Side-chain edits in a nanobody modelled against a bacterial succinyltransferase

The surface covered by the binder consisted mostly of loops, centred on a largely hydrophobic stretch near the start of the target chain and bordered by charged residues. The target was 2,3,4,5-tetrahydropyridine-2,6-dicarboxylate N-succinyltransferase from unclassified Acidobacteriota, possibly a single domain of it, and the binder was a nanobody of 122 residues. No binding measurements entered this work; every structure and effect was predicted.

Target sequence: MHLSAGSQIGGVLEPVGALPVIVEDDVLIGGNCGLYEGTVLKQRAMIGAGTILTGSTPLYDLVRGEVYRMEGDAPLVIPSDVVVVPGSRAIAAGQGKQWDISIYTPVIKYRDSKTGLSIRLEELLR

Starting nanobody: QVQLQESGGGSVQAGGSLKLSCAASGRPLSLLTVGWFRQAPGQDREFVATIATNGWTHYADSVKGRFTISRDNAKNTGYLQMNSLKPEDTAVYYCAAVRPGGTISVRADLYWGQGTQVTVSS

Residues were numbered sequentially along each chain, without an antibody numbering scheme. At the outset, the nanobody's third complementarity-determining loop (CDR3) ran alongside target Val21 and Val23, bonding backbone to backbone. CDR2 covered target Ile22 and its neighbours, CDR1 met target Pro20, and the framework faced target Glu24, Asp25 and Lys42. Each candidate was made by editing the working design, the best nanobody up to that point, and was compared with it.

(1) The binder bearing H58S/G102L was predicted to underperform the working design by a wide margin. In CDR2, His58 had rested against target Ile22 and Val40 and hydrogen-bonded to Glu24, while Gly102 in CDR3 had bonded to the backbone of target Val21. The candidate could not be placed reliably. Serine may have been too short to replace histidine, or leucine too bulky where the backbones met.

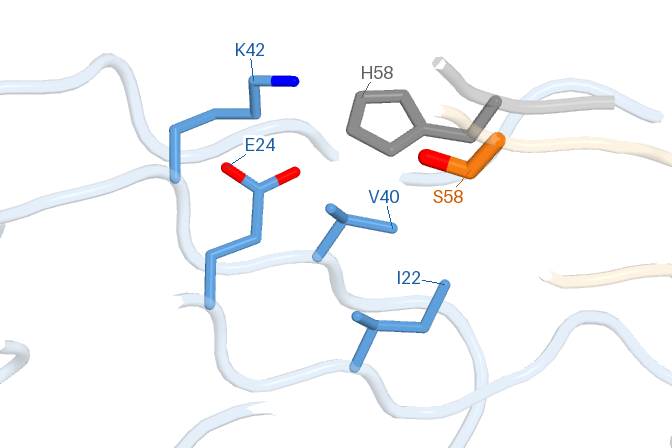
H58S near target Ile22, Glu24, Val40 and Lys42, with the old side chain gray, the new one orange and target residues blue. These views use one predicted model apiece and draw its polar contacts as dashes; a bond that most other predictions lack is treated as absent in the text.

(2) In the G101P/G102S variant, predicted recognition of the target was far poorer, and no dependable complex emerged. Binder Gly101 had only grazed target Ala18 to Val21 and Glu37, next to the backbone bond made by Gly102. Glycine permits bends that other residues resist, so replacing both may have prevented CDR3 from taking its bound shape.

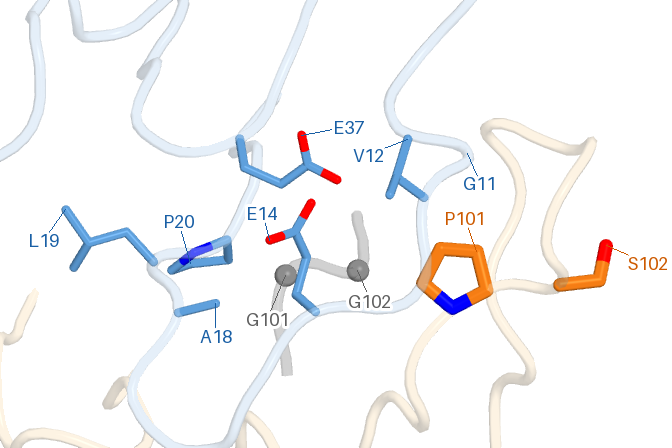
G101P/G102S overlaid on the earlier pose, with target Ala18, Leu19, Pro20 and Glu37.

(3) P100A/T103V stabilized the modelled complex and was carried into the working design. In CDR3, Pro100 had leaned on target Val16, whereas alanine merely brushed Gly17 to Pro20. Val103 kept threonine's contact with target Ile9, and binder Ser105 came to rest on target Val23. Exchanging a hydroxyl for a methyl plausibly suited the nonpolar Ile9, although removing proline could also have relaxed the loop.

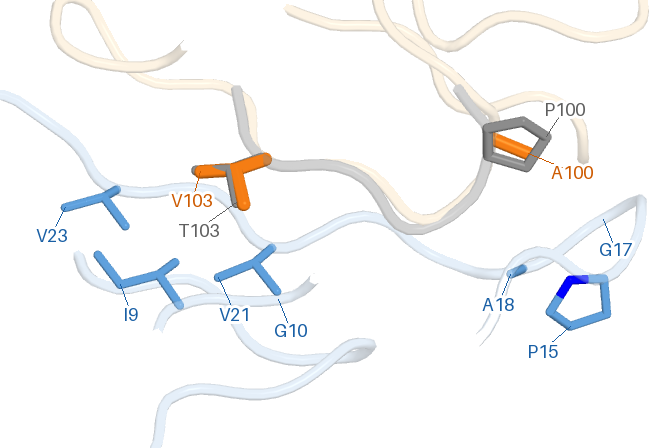
P100A/T103V with target Ile9, Gly17, Ala18, Val21 and Val23.

(4) The binding outlook for I104F/R107N was likely positive, and both CDR3 edits were adopted. Phe104 retained isoleucine's backbone hydrogen bonds to target Val21 and Val23. Arg107 had by then only lain against target Met1; the shorter asparagine also hydrogen-bonded to its backbone. Binder Ser105 gained a bond to the Val23 backbone, and binder His58 reached target Lys42. These gains apparently outweighed the loss of contact between target Ile22 and binder Phe47 and Trp56, and of a salt bridge from binder Arg99 to target Glu14.

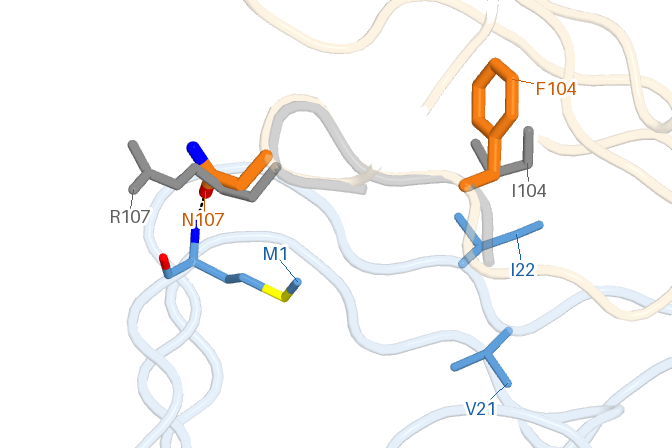
I104F/R107N beside target Met1, Val21 and Ile22.

(5) In this model, A100V/F104Y appeared to leave the binder much worse at binding, with its position unresolved. Binder Ala100 had scarcely met target Ala18, and Phe104 had bonded to the target through its backbone, which tyrosine could equally do. The contacts therefore offered no clear explanation, though branching at 100 or a hydroxyl at 104 might have disturbed the loop.

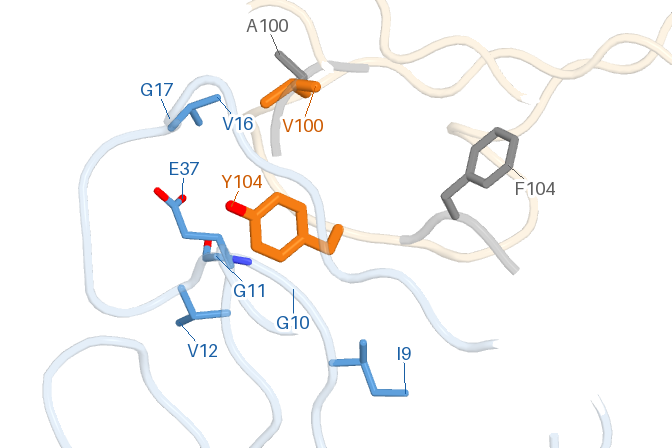
A100V/F104Y overlaid on the earlier pose, with target Ile9, Val16, Gly17 and Glu37.

(6) The predicted effect of T33W/G101S was, in essence, a sharp reduction in binding. Thr33 in CDR1 had sat against target Pro20, which binder Gly101 also skirted, along with Gly11, Ala18 and Leu19. No credible arrangement was found for the candidate. A large indole and an added serine side chain may have crowded this part of the site.

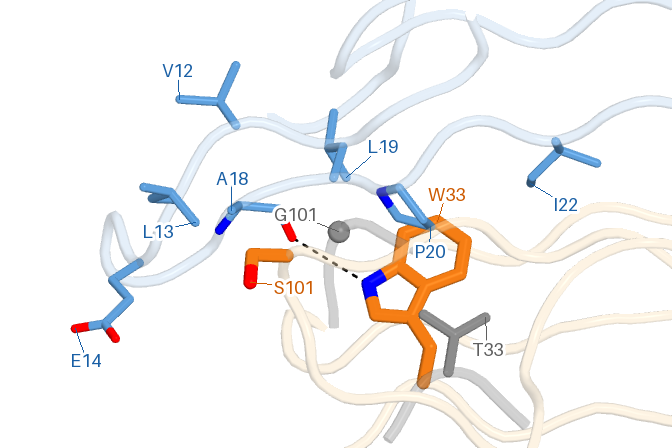
T33W/G101S with target Ala18, Leu19, Pro20 and Ile22.

(7) The binder bearing H58V/F104P was expected to fall far below the working design, and its docking was uncertain. Valine could not reproduce the hydrogen bond from binder His58 to target Glu24, and had less reach towards Ile22, Val40 and Lys42. Proline lacks an amide hydrogen, so at 104 it probably disrupted the backbone pairing with target Val21 and Val23. Either loss might have sufficed.

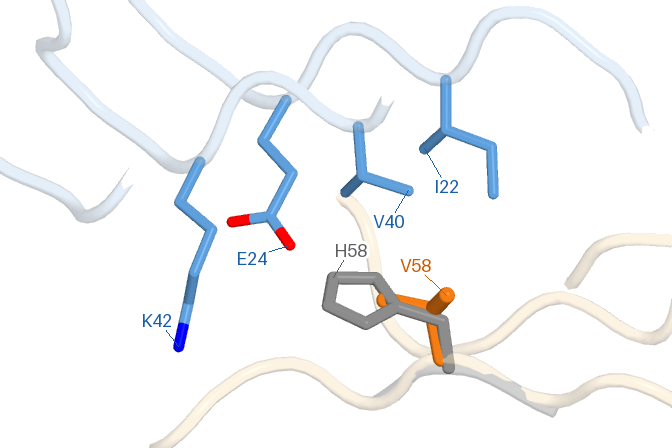
H58V overlaid on the earlier pose, with target Ile22, Glu24, Val40 and Lys42.

(8) In the A52V/F104G variant, computed recognition was much weaker, and the nanobody found no settled position. Ala52 in CDR2 had touched target Pro20, where a branched valine might have fitted awkwardly. Glycine at 104 could in principle still bond to target Val21 and Val23, but its flexibility may have made that pairing more costly.

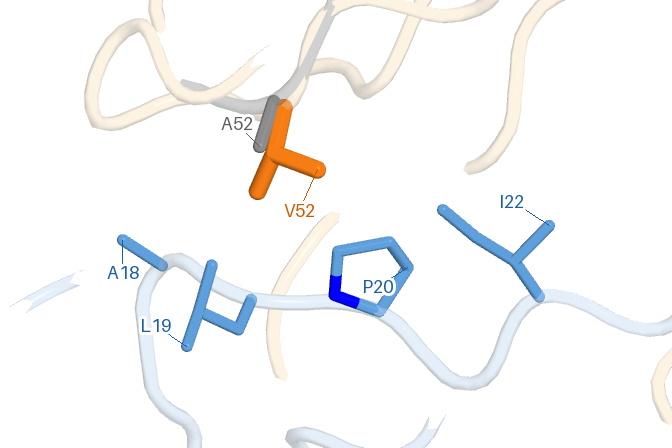
A52V overlaid on the earlier pose, with target Ala18, Leu19, Pro20 and Ile22.

(9) V103D/F104Y was predicted to destabilize the complex severely, leaving no trustworthy model of it. Binder Val103 had made a hydrophobic contact with target Ile9, a poor partner for a carboxylate. Tyrosine again replaced the phenylalanine that paired with target Val21 and Val23, so the charge could not be held solely responsible.

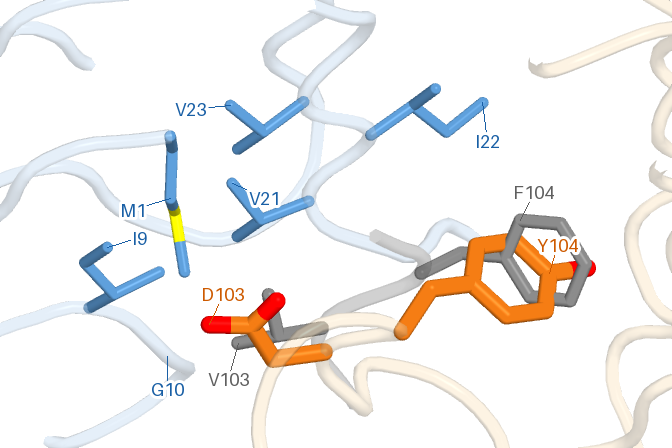
V103D/F104Y overlaid on the earlier pose, with target Ile9, Val21, Ile22 and Val23.

(10) For W56Y/Y59K, the binding outlook was likely favourable, and both CDR2 edits joined the working design. Trp56 had covered target Val40, Ala74 and Pro75; tyrosine kept the latter pair and traded Val40 for Ile22. The smaller ring may have sat better on this hydrophobic patch. Lys59, like the tyrosine before it, lay only at the margin of target Glu24, although its positive charge might have helped near that acid.

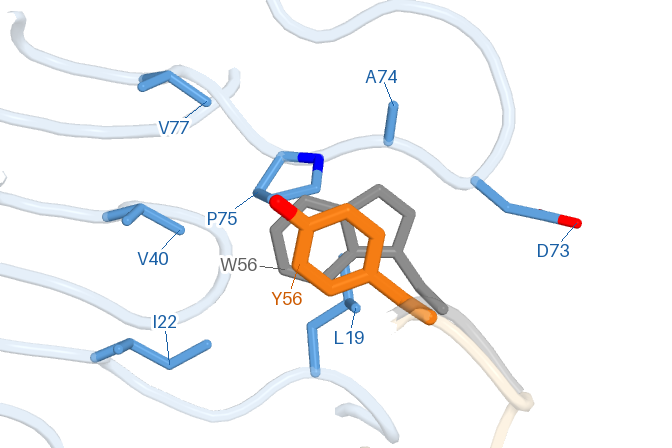
W56Y among target Ile22, Val40, Ala74 and Pro75.

(11) In this model, G102D/F104Y seemed to make the nanobody a far poorer binder, with no convincing bound orientation. Both edits fell on the CDR3 residues whose backbones had paired with target Val21 and Val23. Aspartate added bulk and charge at a closely fitted glycine, but its effect could not be separated from the tyrosine's.

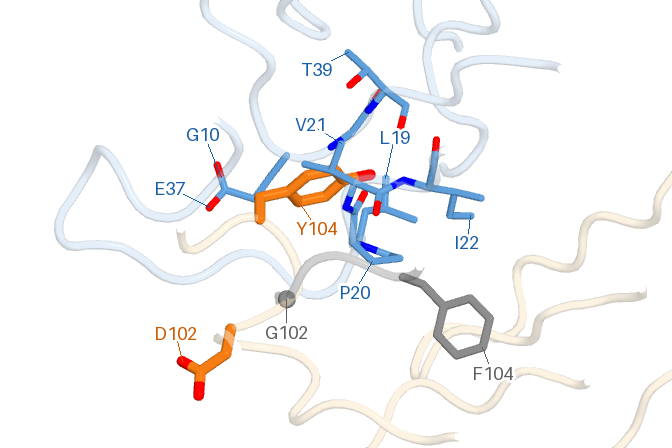
G102D/F104Y overlaid on the earlier pose, with target Pro20, Val21, Ile22 and Glu37.

(12) Y56F/V106N essentially left predicted binding as it was, and was not retained. Phe56 still met target Ala74 and Pro75 but exchanged Ile22 for Leu19, suggesting that the tyrosine hydroxyl was dispensable. In CDR3, Asn106 stayed peripheral, as valine had been, near target Met1 and Asp25. Binder Asn54 gained contact with target Ala18, and binder Gly101 a backbone bond to target Gly17. Seemingly in exchange, binder Thr50, Ala52 and Asn107 lost their nonpolar contacts with target Ile22, Pro20 and Met1, respectively.

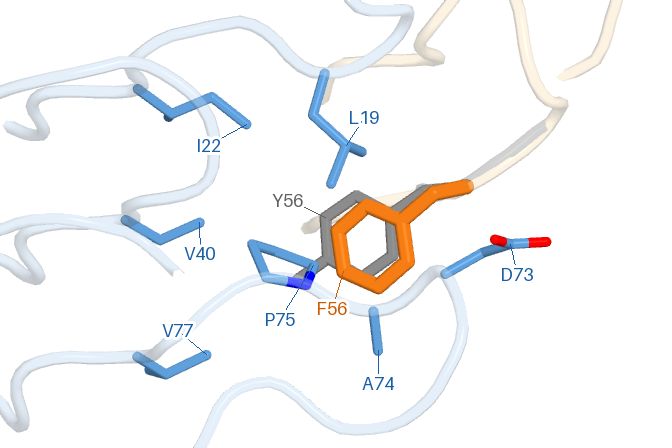
Y56F among target Leu19, Ile22, Ala74 and Pro75.

(13) The binder bearing F104Q/N107D was computed to perform far worse than the working design, and could not be located with any certainty. Binder Asn107 had touched target Met1 and hydrogen-bonded to its backbone; aspartate, although similar in shape, could not donate such a bond. Glutamine also put a polar group at 104, alongside the nonpolar target Val21 and Val23.

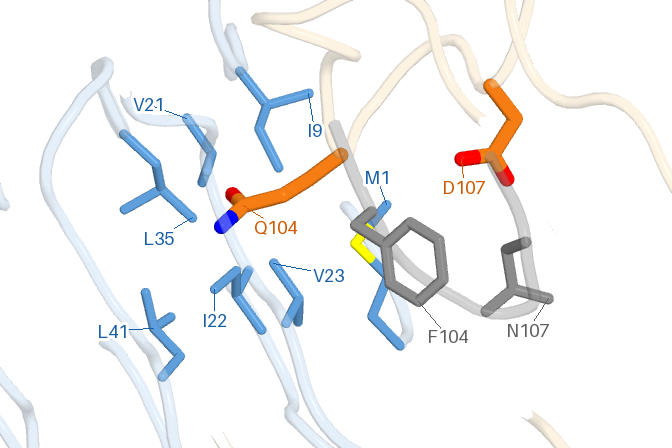
F104Q/N107D overlaid on the earlier pose, with target Met1, Val21, Ile22 and Val23.

(14) In the G102N/F104V variant, modelled recognition was poorer. Both CDR3 residues nevertheless kept their backbone bonds, Asn102 to target Val21 and Val104 to Val21 and Val23, so the pairing did not strictly require glycine or phenylalanine. Valine also touched target Pro20, but binder Tyr56 slipped off target Ile22, which may have contributed to the decline.

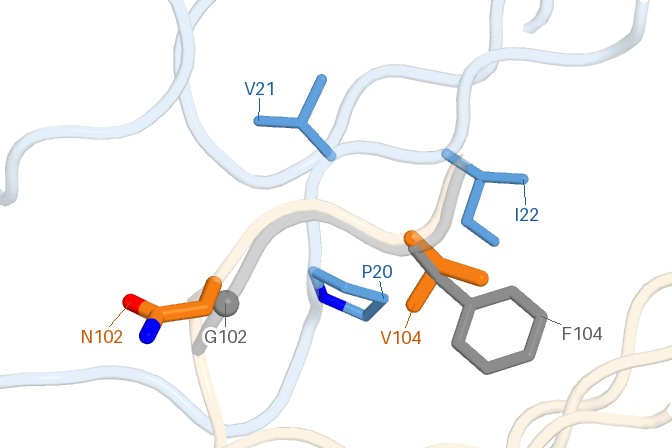
G102N/F104V beside target Pro20, Val21 and Ile22.

(15) T50L/T53Y strongly destabilized the predicted complex. Within CDR2, Leu50 preserved threonine's contact with target Ile22, and Tyr53 lay against target Gly17, where threonine had only skimmed Ala18. Binder Thr33, however, parted from target Pro20. The larger side chains may have shifted the fit, though the contacts hardly accounted for so large a drop.

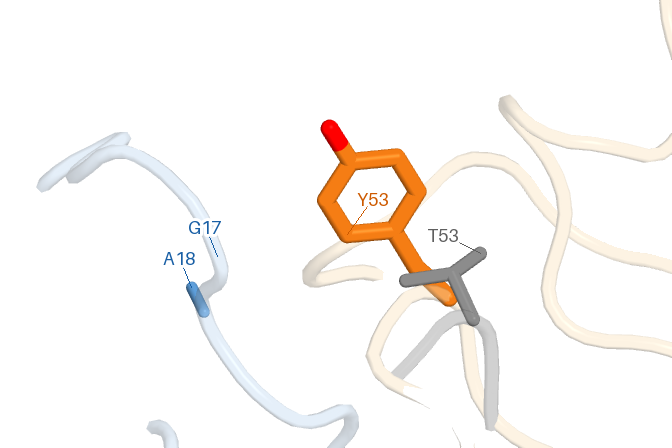
T53Y near target Gly17 and Ala18.

(16) The binding outlook for G101D/F104Y was likely to be strongly negative, and no reliable complex was obtained. Binder Gly101 had bordered target Leu19, Pro20 and Glu37, so aspartate risked both crowding and repulsion by the glutamate. Tyrosine at 104, opposite target Val21 and Val23, had now accompanied several steep declines, which made it suspect without isolating it.

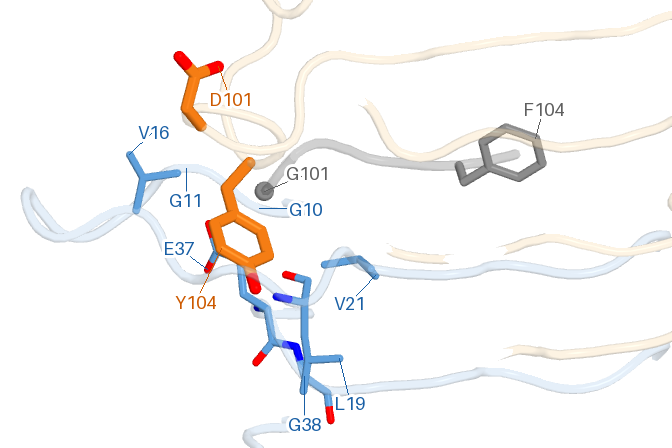
G101D/F104Y overlaid on the earlier pose, with target Leu19, Val21 and Glu37.

(17) In this model, A52M/N54R appeared to leave the nanobody no better or worse at binding, and the working design stood. In CDR2, Met52 extended alanine's contact with target Pro20 to Ile22 and Pro75, and Arg54 formed a salt bridge with target Asp73, which asparagine had hardly reached. Binder Phe104 gained contact with Ile22, while binder Tyr56 and His58 lost theirs. The new interactions thus seemed to displace existing ones.

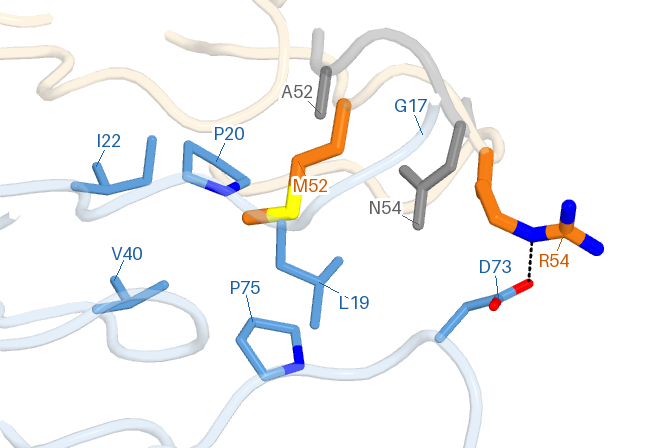
A52M/N54R with target Pro20, Ile22, Asp73 and Pro75.

(18) The net effect of N54F/H58M was to reduce predicted binding. Phe54 settled on target Gly17, whereas asparagine had lain loosely by Leu19 and Asp73. Met58 kept histidine's contacts with target Val40 and Lys42 but lost Ile22 and Glu24, including the hydrogen bond. A new bond from the backbone of binder Lys59 to target Lys42 apparently did not compensate.

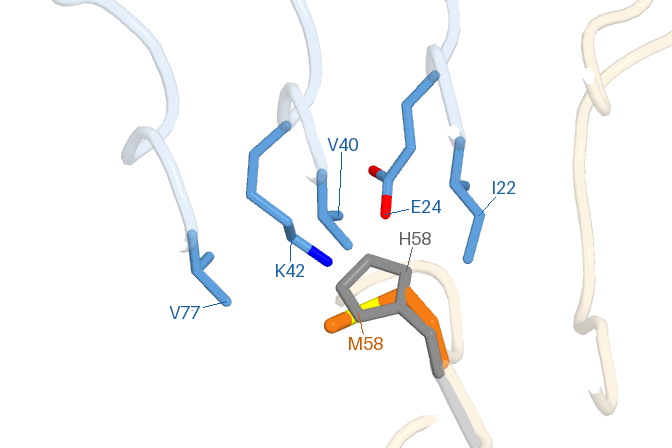
H58M among target Ile22, Glu24, Val40 and Lys42.

The best design overall was candidate 10, which carried W56Y/Y59K/P100A/T103V/I104F/R107N. It was predicted to bind far better than the starting nanobody, although confidence in its modelled interface was only moderate.

Final nanobody: QVQLQESGGGSVQAGGSLKLSCAASGRPLSLLTVGWFRQAPGQDREFVATIATNGYTHKADSVKGRFTISRDNAKNTGYLQMNSLKPEDTAVYYCAAVRAGGVFSVNADLYWGQGTQVTVSS

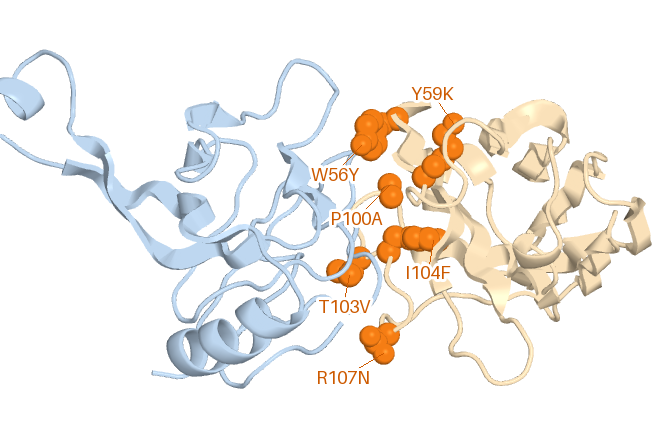
The whole final complex, with the target pale blue, the binder pale orange and the side chains that differ from the start as orange spheres.

Because edits always came in pairs, the preferences at single positions remained inferences. The predictions favoured a CDR3 that paired its backbone with target Val21 and Val23, with glycines at binder positions 101 and 102 and a hydrophobic residue at 104, phenylalanine in the best design. Around this core they favoured a small nonpolar side chain at 103 against target Ile9, and neutral polar residues at 105 and 107 bonding to the backbones of target Val23 and Met1.

Beyond CDR3, the favoured binder placed an aromatic ring at 56 over target Ile22, Ala74 and Pro75, and histidine at 58, where it combined nonpolar contact with a hydrogen bond to target Glu24. Compact residues at 33, 50 and 52 met target Pro20 and Ile22, though methionine was tolerated at 52, and framework Asp61 paired with target Lys42. The predictions disfavoured candidates that replaced His58 or either of those CDR3 glycines, enlarged 33 or 50 and 53 together, introduced aspartate at 101 to 103 or 107, or put tyrosine, glutamine, proline or glycine at 104. Added contacts at the rim brought no predicted gain when existing ones around target Pro20 and Ile22 were given up.